# A nanobody against a Cupriavidus DUF1566 protein

The starting design is a 118-residue nanobody that sits against several strands and their neighbouring loops in a DUF1566 domain-containing protein from Cupriavidus. Nothing here is measured in a lab: the structures and the effect of every edit are computational predictions.

Target sequence: MTQIAERVTVEVGGAQVAIPAQFVVKAWLESLATTASTPVPATGRPTLAAGELYAGVILGKDGAPDHHLILLPGAAEEVTWEKAKEWAASIGGELPTRREQSLLYANLKEEFEEAWYWSGVQSARYSDYAWGQTFNAGGQDGNRKRNAFRARAVRRLIL

Starting design: EVQLLESGGGEVQPGGSLRLSCAASGFTISSGTVHWYRQAPGKQREWVSTIGMMDYTDYAESVKGRFTISRDNAKNTLYLQMSSLRAEDTAVYYCARLPDDPDVDDVWGQGTLVTVKP

Predicted structure:
């Protein structure tokens, strides 16, 4: 006859909880299967949808995970910052961060016009400004959110 | 040392024109966003115009169509071409570099006076 399984104690929200060991092993294996559901290609790149381009890896900071950066197809050509964010969301992505724009410049410059493109980053100092980047030389500065500029969208895949 | 030095102010008749200059030293004028501000007697300093990277420009509504901001990278100089001047344009005009980093000081010029006769 089956006997009671060994139990382990884990902390949940500051509380101690005793759980049968086989449940912990099962949960751990299910977690591994979930986090490994997308196979890594032979080149170390994620699987891409049609029209997507791989930009590389953004290293996490302050405990954040690393992520793959993927450039989505399509562009917005004359949009304010709020419209750029809405547009990026409408195609399933987000505006890139400043570090992501640097990686896009380094690895995918040819996919951009030599022009200024919005990032998703609000200016820390000037509430009516947001950051962006030129793709002729990779320089970054802020512009007024009400002005119309170009945008591209990215998606992220946690490593 | 980063410095900005304005010149070109003076007296003009209404409807006249002036070109202000702002010579930059200690940084490359094309490397970021630079501004013109003005301060009329007894008033708060107000924004006039901005030029950013790739020479993107923006203007206060009160000066659109009359003022043109530009820069000459070879001379490391910012300009404000003012035309169709009005009495309300009388002010001390300042150029500025205002970094988006609260730990980095703003840089302002000393100002140049523009007087449009009544």
């Amino acid at each position: 006859m089956t006997q009671i399984a060994e139990r382990v104690t884990v902390e949940v929200g500051g509380a101690q909880v005793a759980i049968p060991a086989q449940f912990v092993v099962k949960a751990w294996l299910e977690s591994l299967a979930t986090t490994a559901s997308t196979p890594v290609p032979a080149t170390g790149r994620p699987t891409l949808a049609a029209g997507e381009l791989y930009a590389g890896v953004i290293l996490g900071k302050d405990g954040a995970p690393d992520h793959h950066l993927i450039l989505l197809p399509g562009a917005a050509e004359e949009v304010t910052w709020e419209k750029a964010k809405e547009w990026a969301a409408s195609i399933g992505g987000e505006l890139p961060t400043r570090r992501e724009q640097s990686l896009l410049y380094a690895n995918l410059k040819e996919e951009f016009e030599e022009a200024w493109y919005w990032s998703g980053v609000q200016s820390a100092r000037y509430s009516d400004y947001a950051w962006g980047q030129t793709f002729n030389a990779g320089g970054q500065d802020g512009n007024r959110k009400r002005n119309a500029f170009r945008a591209r969208a990215v998606r992220r895949l946690i490593l | 040392e980063v410095q900005l030095l304005e010149s070109g102010g003076g007296e003009v008749q209404p409807g006249g024109s002036l070109r202000l200059s702002c010579a930059a030293s200690g940084f490359t004028i094309s490397s970021g966003t630079v501004h013109w501000y003005r301060q009329a007697p007894g008033k708060q300093r107000e924004w006039v115009s901005t030029i950013g990277m790739m020479d993107y420009t923006d203007y206060a509504e009160s000066v659109k169509g009359r003022f043109t901001i530009s820069r000459d990278n070879a001379k490391n100089t910012l300009y404000l071409q003012m035309s169709s001047l009005r009495a309300e344009d009388t002010a001390v005009y300042y150029c500025a570099r205002l970094p988006d980093d609260p730990d980095v000081d703003d840089v302002w010029g000393q100002g140049t006076l523009v007087t449009v006769k009544p």

Residues are numbered sequentially along each chain, not by an antibody scheme. In the binder's CDR1, Thr33 hydrogen-bonds to target Asp141. CDR2 lays Met53, Met54 and Tyr56 against the target, and its Asp58 pairs with target Arg144. CDR3 meets the target loop carrying Arg125. Each round edits the best design so far, called the baseline, and is compared with it.

## The CDR2 loop

Will the target be bound less tightly after M53L? No, far more tightly, according to the prediction. Like the methionine, binder Leu53 rests against target Thr134, Gly139, Gln140 and Asp141 and makes a backbone hydrogen bond to Asp141. Binder Thr33 even loses its bond to the backbone of target Gly142, so the contacts do not explain the gain. Perhaps the less flexible leucine fills the site at a smaller cost in freedom. M53L joins the baseline.

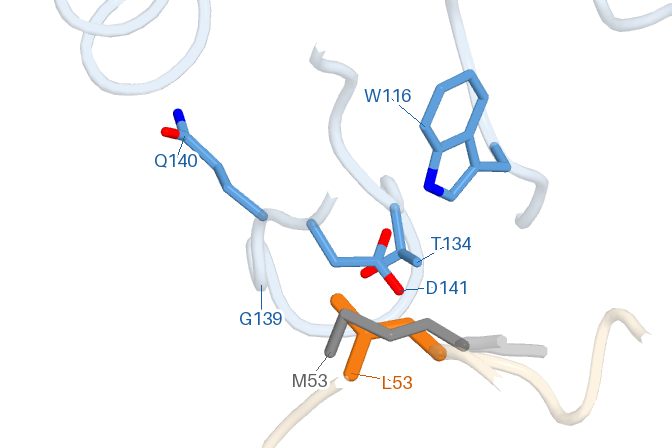
M53L, with the old side chain in gray, the new one in orange, and target Trp116, Thr134, Gly139, Gln140 and Asp141 in blue. Dashes in these pictures mark polar contacts in a single prediction; the description keeps to bonds found in a majority of the models.

What does D55G do to affinity for the target? It lowers predicted affinity sharply. Binder Asp55 has no lasting contact with the target, yet with glycine there the nanobody cannot be placed reliably. Glycine may loosen the loop that positions the neighbouring side chains. Asp55 stays.

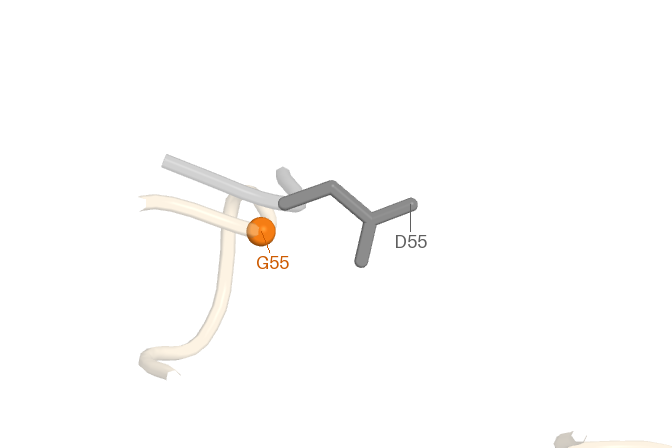
D55G, with no target residue near enough to be drawn.

## CDR3 and CDR1

Where does D100I+P102D stand relative to the baseline in binding the target? Ahead of it, as modelled. In CDR3, Asp100 hydrogen-bonds to target Ser123, Trp131 and the backbone of Ala124 and Arg125. Ile100 gives up those bonds and nestles against target Ser123, Tyr126, Trp131 and Gly142, a partly aromatic patch that plausibly suits a hydrocarbon side chain. Binder Asp102 only grazes target Arg125, where proline makes no steady contact. Binder Asp101 gains a backbone hydrogen bond to that arginine, while Leu98 loses one to target Tyr126. The credit cannot be divided, and both edits are carried forward.

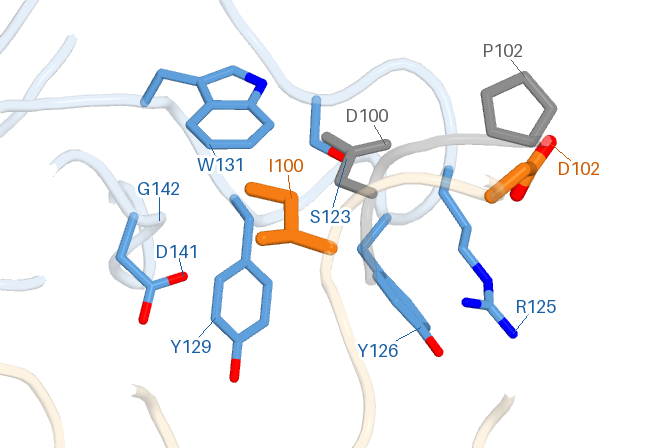
D100I+P102D beside target Ser123, Arg125, Tyr126, Trp131 and Gly142.

How would binding shift if the binder took on T33D? It would likely weaken a great deal. In CDR1, Thr33 bonds to target Asp141 through both side chain and backbone. Asp33 loses both bonds and turns to target Tyr129, probably because the two carboxylates repel. CDR2 contacts shift too, with binder Leu53 leaving target Thr134 and Gly139 for Trp116. The edit is dropped.

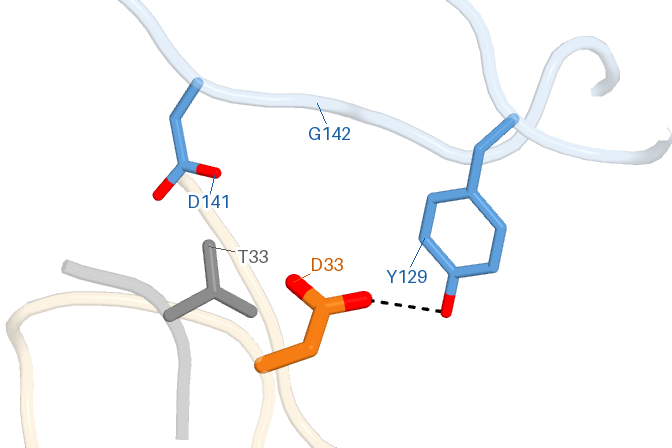
T33D with target Tyr129, Asp141 and Gly142.

Should we expect I100E to leave binding intact, or change it? Expect a change for the worse. Binder Glu100 still lies against target Ser123, Tyr126 and Trp131 and adds a hydrogen bond to the Gly142 backbone, but binder Asp101 loses its backbone bond to target Arg125. The new bond may not repay the cost of drawing a charge out of water. Ile100 remains.

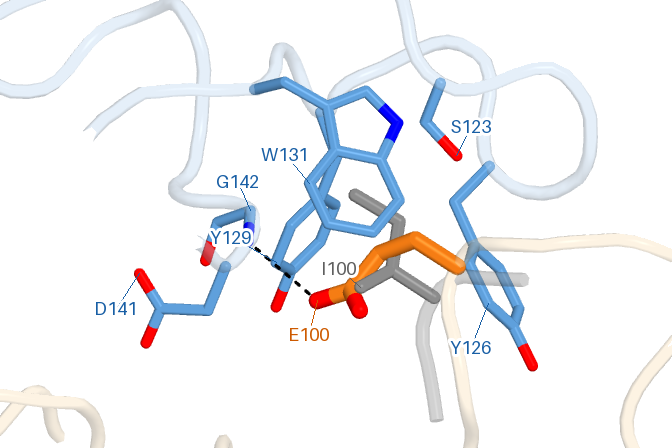
I100E among target Ser123, Tyr126, Trp131 and Gly142.

What would you expect T33P to do to the strength of binding, if anything? The prediction is a severe weakening. Binder Pro33 still touches target Asp141, but it has neither a hydroxyl nor a backbone NH, and threonine's hydrogen bonds disappear. Mere contact seems to be a poor substitute, and the baseline keeps Thr33.

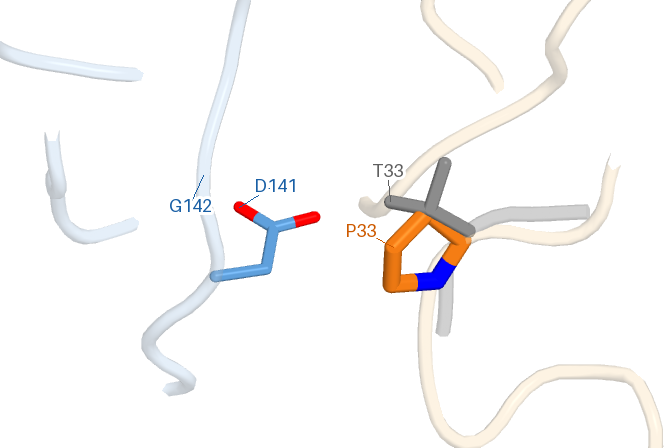
T33P next to target Asp141 and Gly142.

## Around the target's strands

Will the target be held less tightly after M54F? Yes, far less tightly in the model. Binder Met54 lies across target Glu114, Ala115, Thr134 and Asn136. Phe54 keeps the other contacts but loses Thr134, and a new hydrogen bond from binder Asp106 to target Tyr126 does not compensate. A rigid ring may be unable to follow this surface as methionine does, so Met54 is retained.

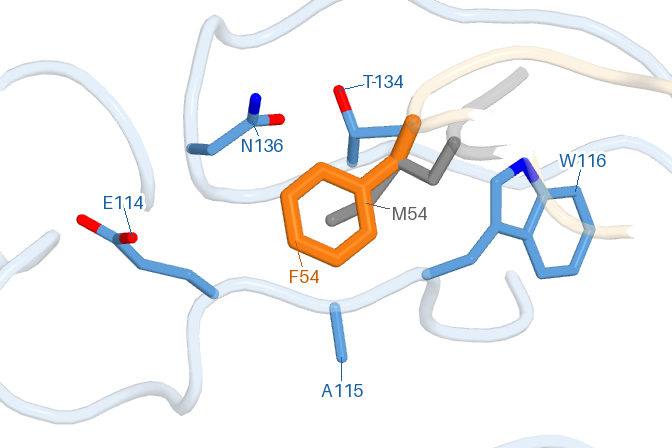
M54F with target Glu114, Ala115, Thr134 and Asn136.

What does L53H+P99Q do to affinity? Computed affinity falls steeply. In the baseline, binder Leu53 covers target Thr134, Gly139 and Asp141, and the backbone of binder Pro99 bonds to target Arg125. The variant has no trustworthy placement on the target. A polar ring in a snug site or a slacker CDR3 could be responsible, but this round cannot separate them. Neither edit is kept.

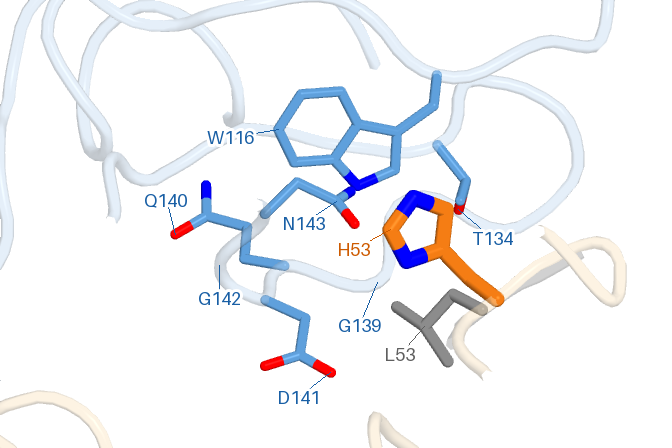
L53H with target Trp116, Thr134, Gly139 and Asp141.

Where does the T33K variant stand against the baseline? About level in predicted binding. Binder Lys33 preserves the backbone hydrogen bond to target Asp141, replaces the hydroxyl's bond with a salt bridge, and leans on target Tyr129. Elsewhere there are trades, such as binder Tyr56 leaving target Trp116 and bonding to Asn147. Together with aspartate and proline, this suggests that position 33 needs its backbone bond and a side chain that complements the target's carboxylate. With no clear gain, Thr33 stays.

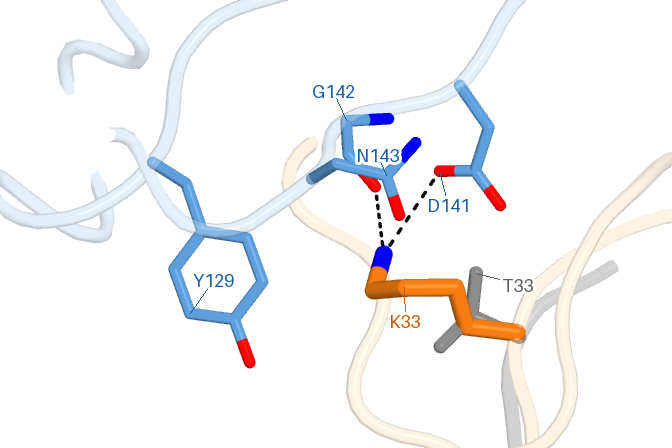
T33K near target Tyr129, Asp141, Gly142 and Asn143.

How would binding shift with I100S? It is predicted to weaken greatly. Of the target residues that binder Ile100 touches, serine reaches only Trp131, and binder Tyr56 also loses target Trp116. The longer glutamate keeps more of the packing and suffers less, so reach appears to matter here as well as nonpolar character. The baseline is unchanged.

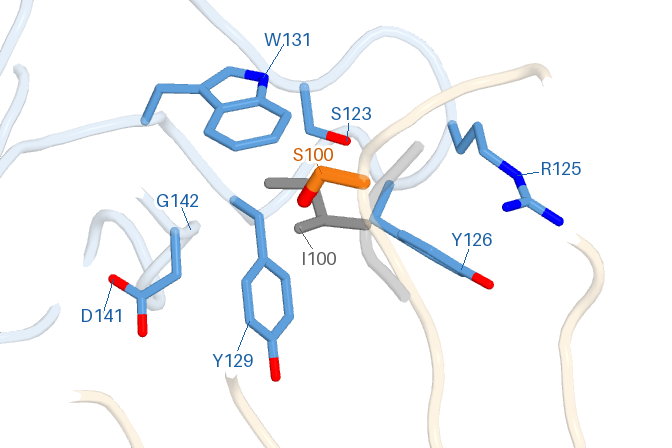
I100S with target Ser123, Tyr126, Trp131 and Gly142.

Should L53T+L98N leave binding intact, or change it? It changes modelled binding much for the worse. Binder Leu53 fits against the target around Thr134 and Gly139, whereas Leu98 in CDR3 only brushes target Tyr126. With both made polar, no dependable arrangement of the complex emerges. Lost packing at position 53 is a tempting explanation, but the edit at 98 may contribute too. Both leucines stay.

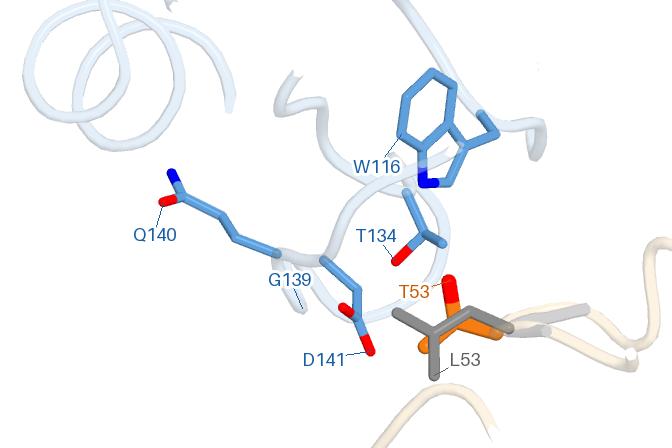
L53T with target Trp116, Thr134, Gly139, Gln140 and Asp141.

What, if anything, would G32L+M54N do to binding strength? It is expected to weaken it drastically. Binder Gly32 sits at the edge of contact with target Asp141, and Met54 spans the target patch around Thr134 and Asn136. The variant's position on the target is uncertain. Leucine could crowd CDR1, and the short, polar asparagine could forfeit methionine's packing, but neither is tested alone. The pair is set aside.

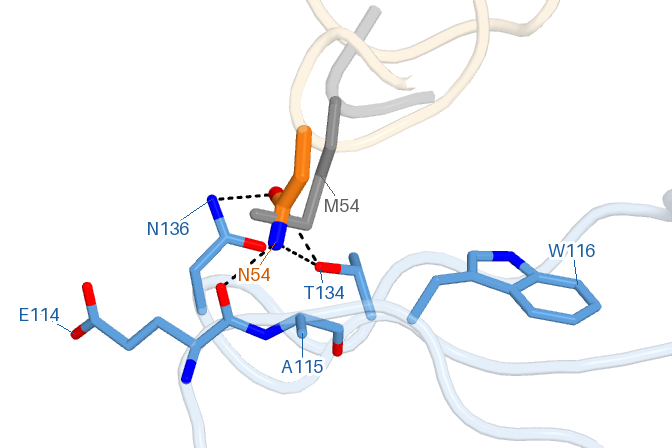
M54N with target Glu114, Ala115, Thr134 and Asn136.

## Near the target's arginines

Will the target be bound less tightly after D58H? Yes, the predicted loss is large. In CDR2, Asp58 forms salt bridges with target Arg144 and Arg146 and a hydrogen bond to Asn147. With histidine, the model settles on no convincing complex. A mostly neutral ring presumably cannot replace a negative charge beside these arginines. Asp58 is kept.

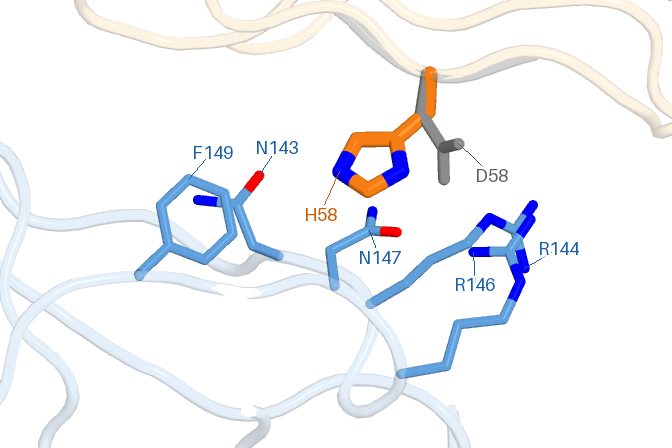
D58H laid onto the baseline's pose, with target Arg144, Arg146 and Asn147.

What does G52F do to affinity for the target? It raises the predicted affinity. Binder Gly52, in CDR2, has no persistent contact, whereas Phe52 lies against target Tyr129, Asn143 and Arg144. The ring seems to fill vacant space, and both tyrosine and arginine are good partners for an aromatic group. G52F enters the baseline.

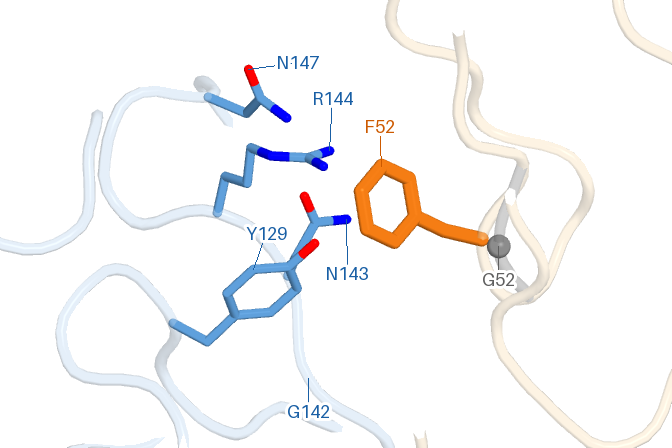
G52F with target Tyr129, Asn143 and Arg144.

Where does D58E stand relative to this baseline? Behind it in computed binding. Binder Glu58 keeps the salt bridges to target Arg144 and Arg146 and makes a hydrogen bond to Asn147, which Asp58 now lacks. However, binder Trp47, Thr50 and Phe52 all lose contact with target Arg144. The longer side chain may draw that arginine away from its other partners. The edit is not adopted.

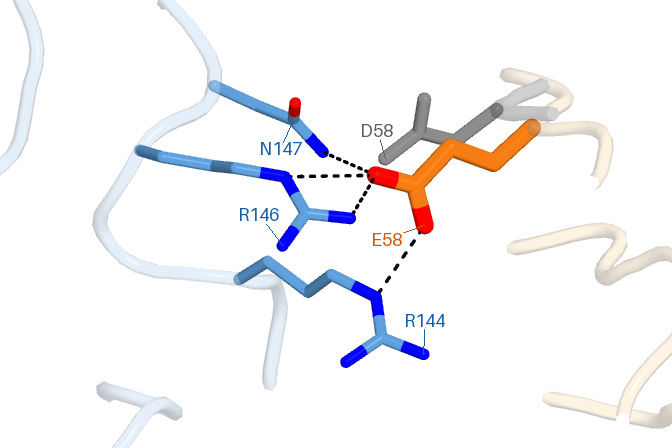
D58E with target Arg144, Arg146 and Asn147.

How would binding shift if the binder took on G32Y+D106E? The model has it weakening sharply. Binder Tyr32 finds no stable contact, and Glu106 in CDR3 loses aspartate's salt bridge to target Arg125. Binder Asp101 gains contacts with target Ser123 and Ala124, but binder Thr33 loses its backbone bond to target Asp141, and binder Thr50 and Phe52 part from target Arg144. This broad disturbance cannot be assigned to either edit, and neither is carried forward.

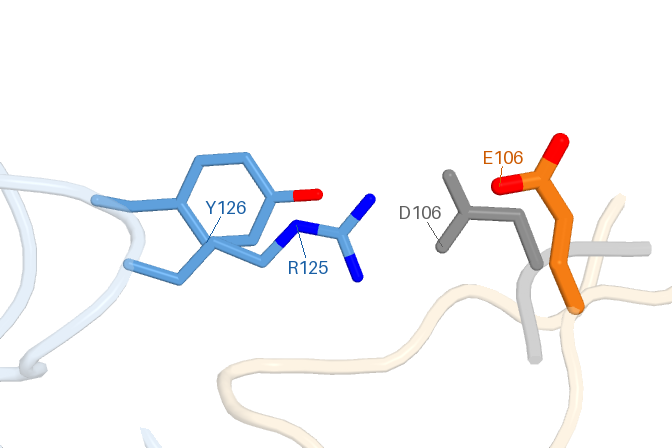
D106E with target Arg125 and Tyr126.

## The whole interface

The best design carries G52F+M53L+D100I+P102D. It is predicted to bind far better than the start, and its interface is modelled with confidence.

Final design: EVQLLESGGGEVQPGGSLRLSCAASGFTISSGTVHWYRQAPGKQREWVSTIFLMDYTDYAESVKGRFTISRDNAKNTLYLQMSSLRAEDTAVYYCARLPIDDDVDDVWGQGTLVTVKP

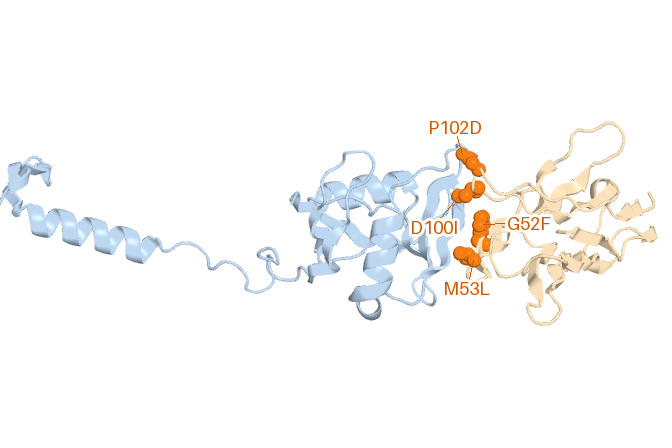
The final complex, with the target in pale blue, the binder in pale orange, and side chains that differ from the start as orange spheres.

The predictions favor a binder with well-fitted nonpolar side chains: an aromatic ring at 52 against target Tyr129 and Arg144, leucine at 53 over target Thr134 and Gly139, flexible methionine at 54, and isoleucine at 100 against target Tyr126 and Trp131. Binder Tyr56, never varied, covers target Trp116 and Phe149.

Among the polar contacts, they favor threonine or lysine at binder position 33 for target Asp141, and the short, acidic aspartate at 58 for target Arg144 and Arg146. Target Arg125 is held by binder Asp106 and the backbone of Pro99, Asp101 and Val104.

In the binder, they disfavor aspartate or proline at 33, phenylalanine at 54, glycine at 55, histidine or glutamate at 58, and a small or acidic side chain at 100. Bulk at 32 and polar residues at 53 also look risky, though they appear only in paired edits.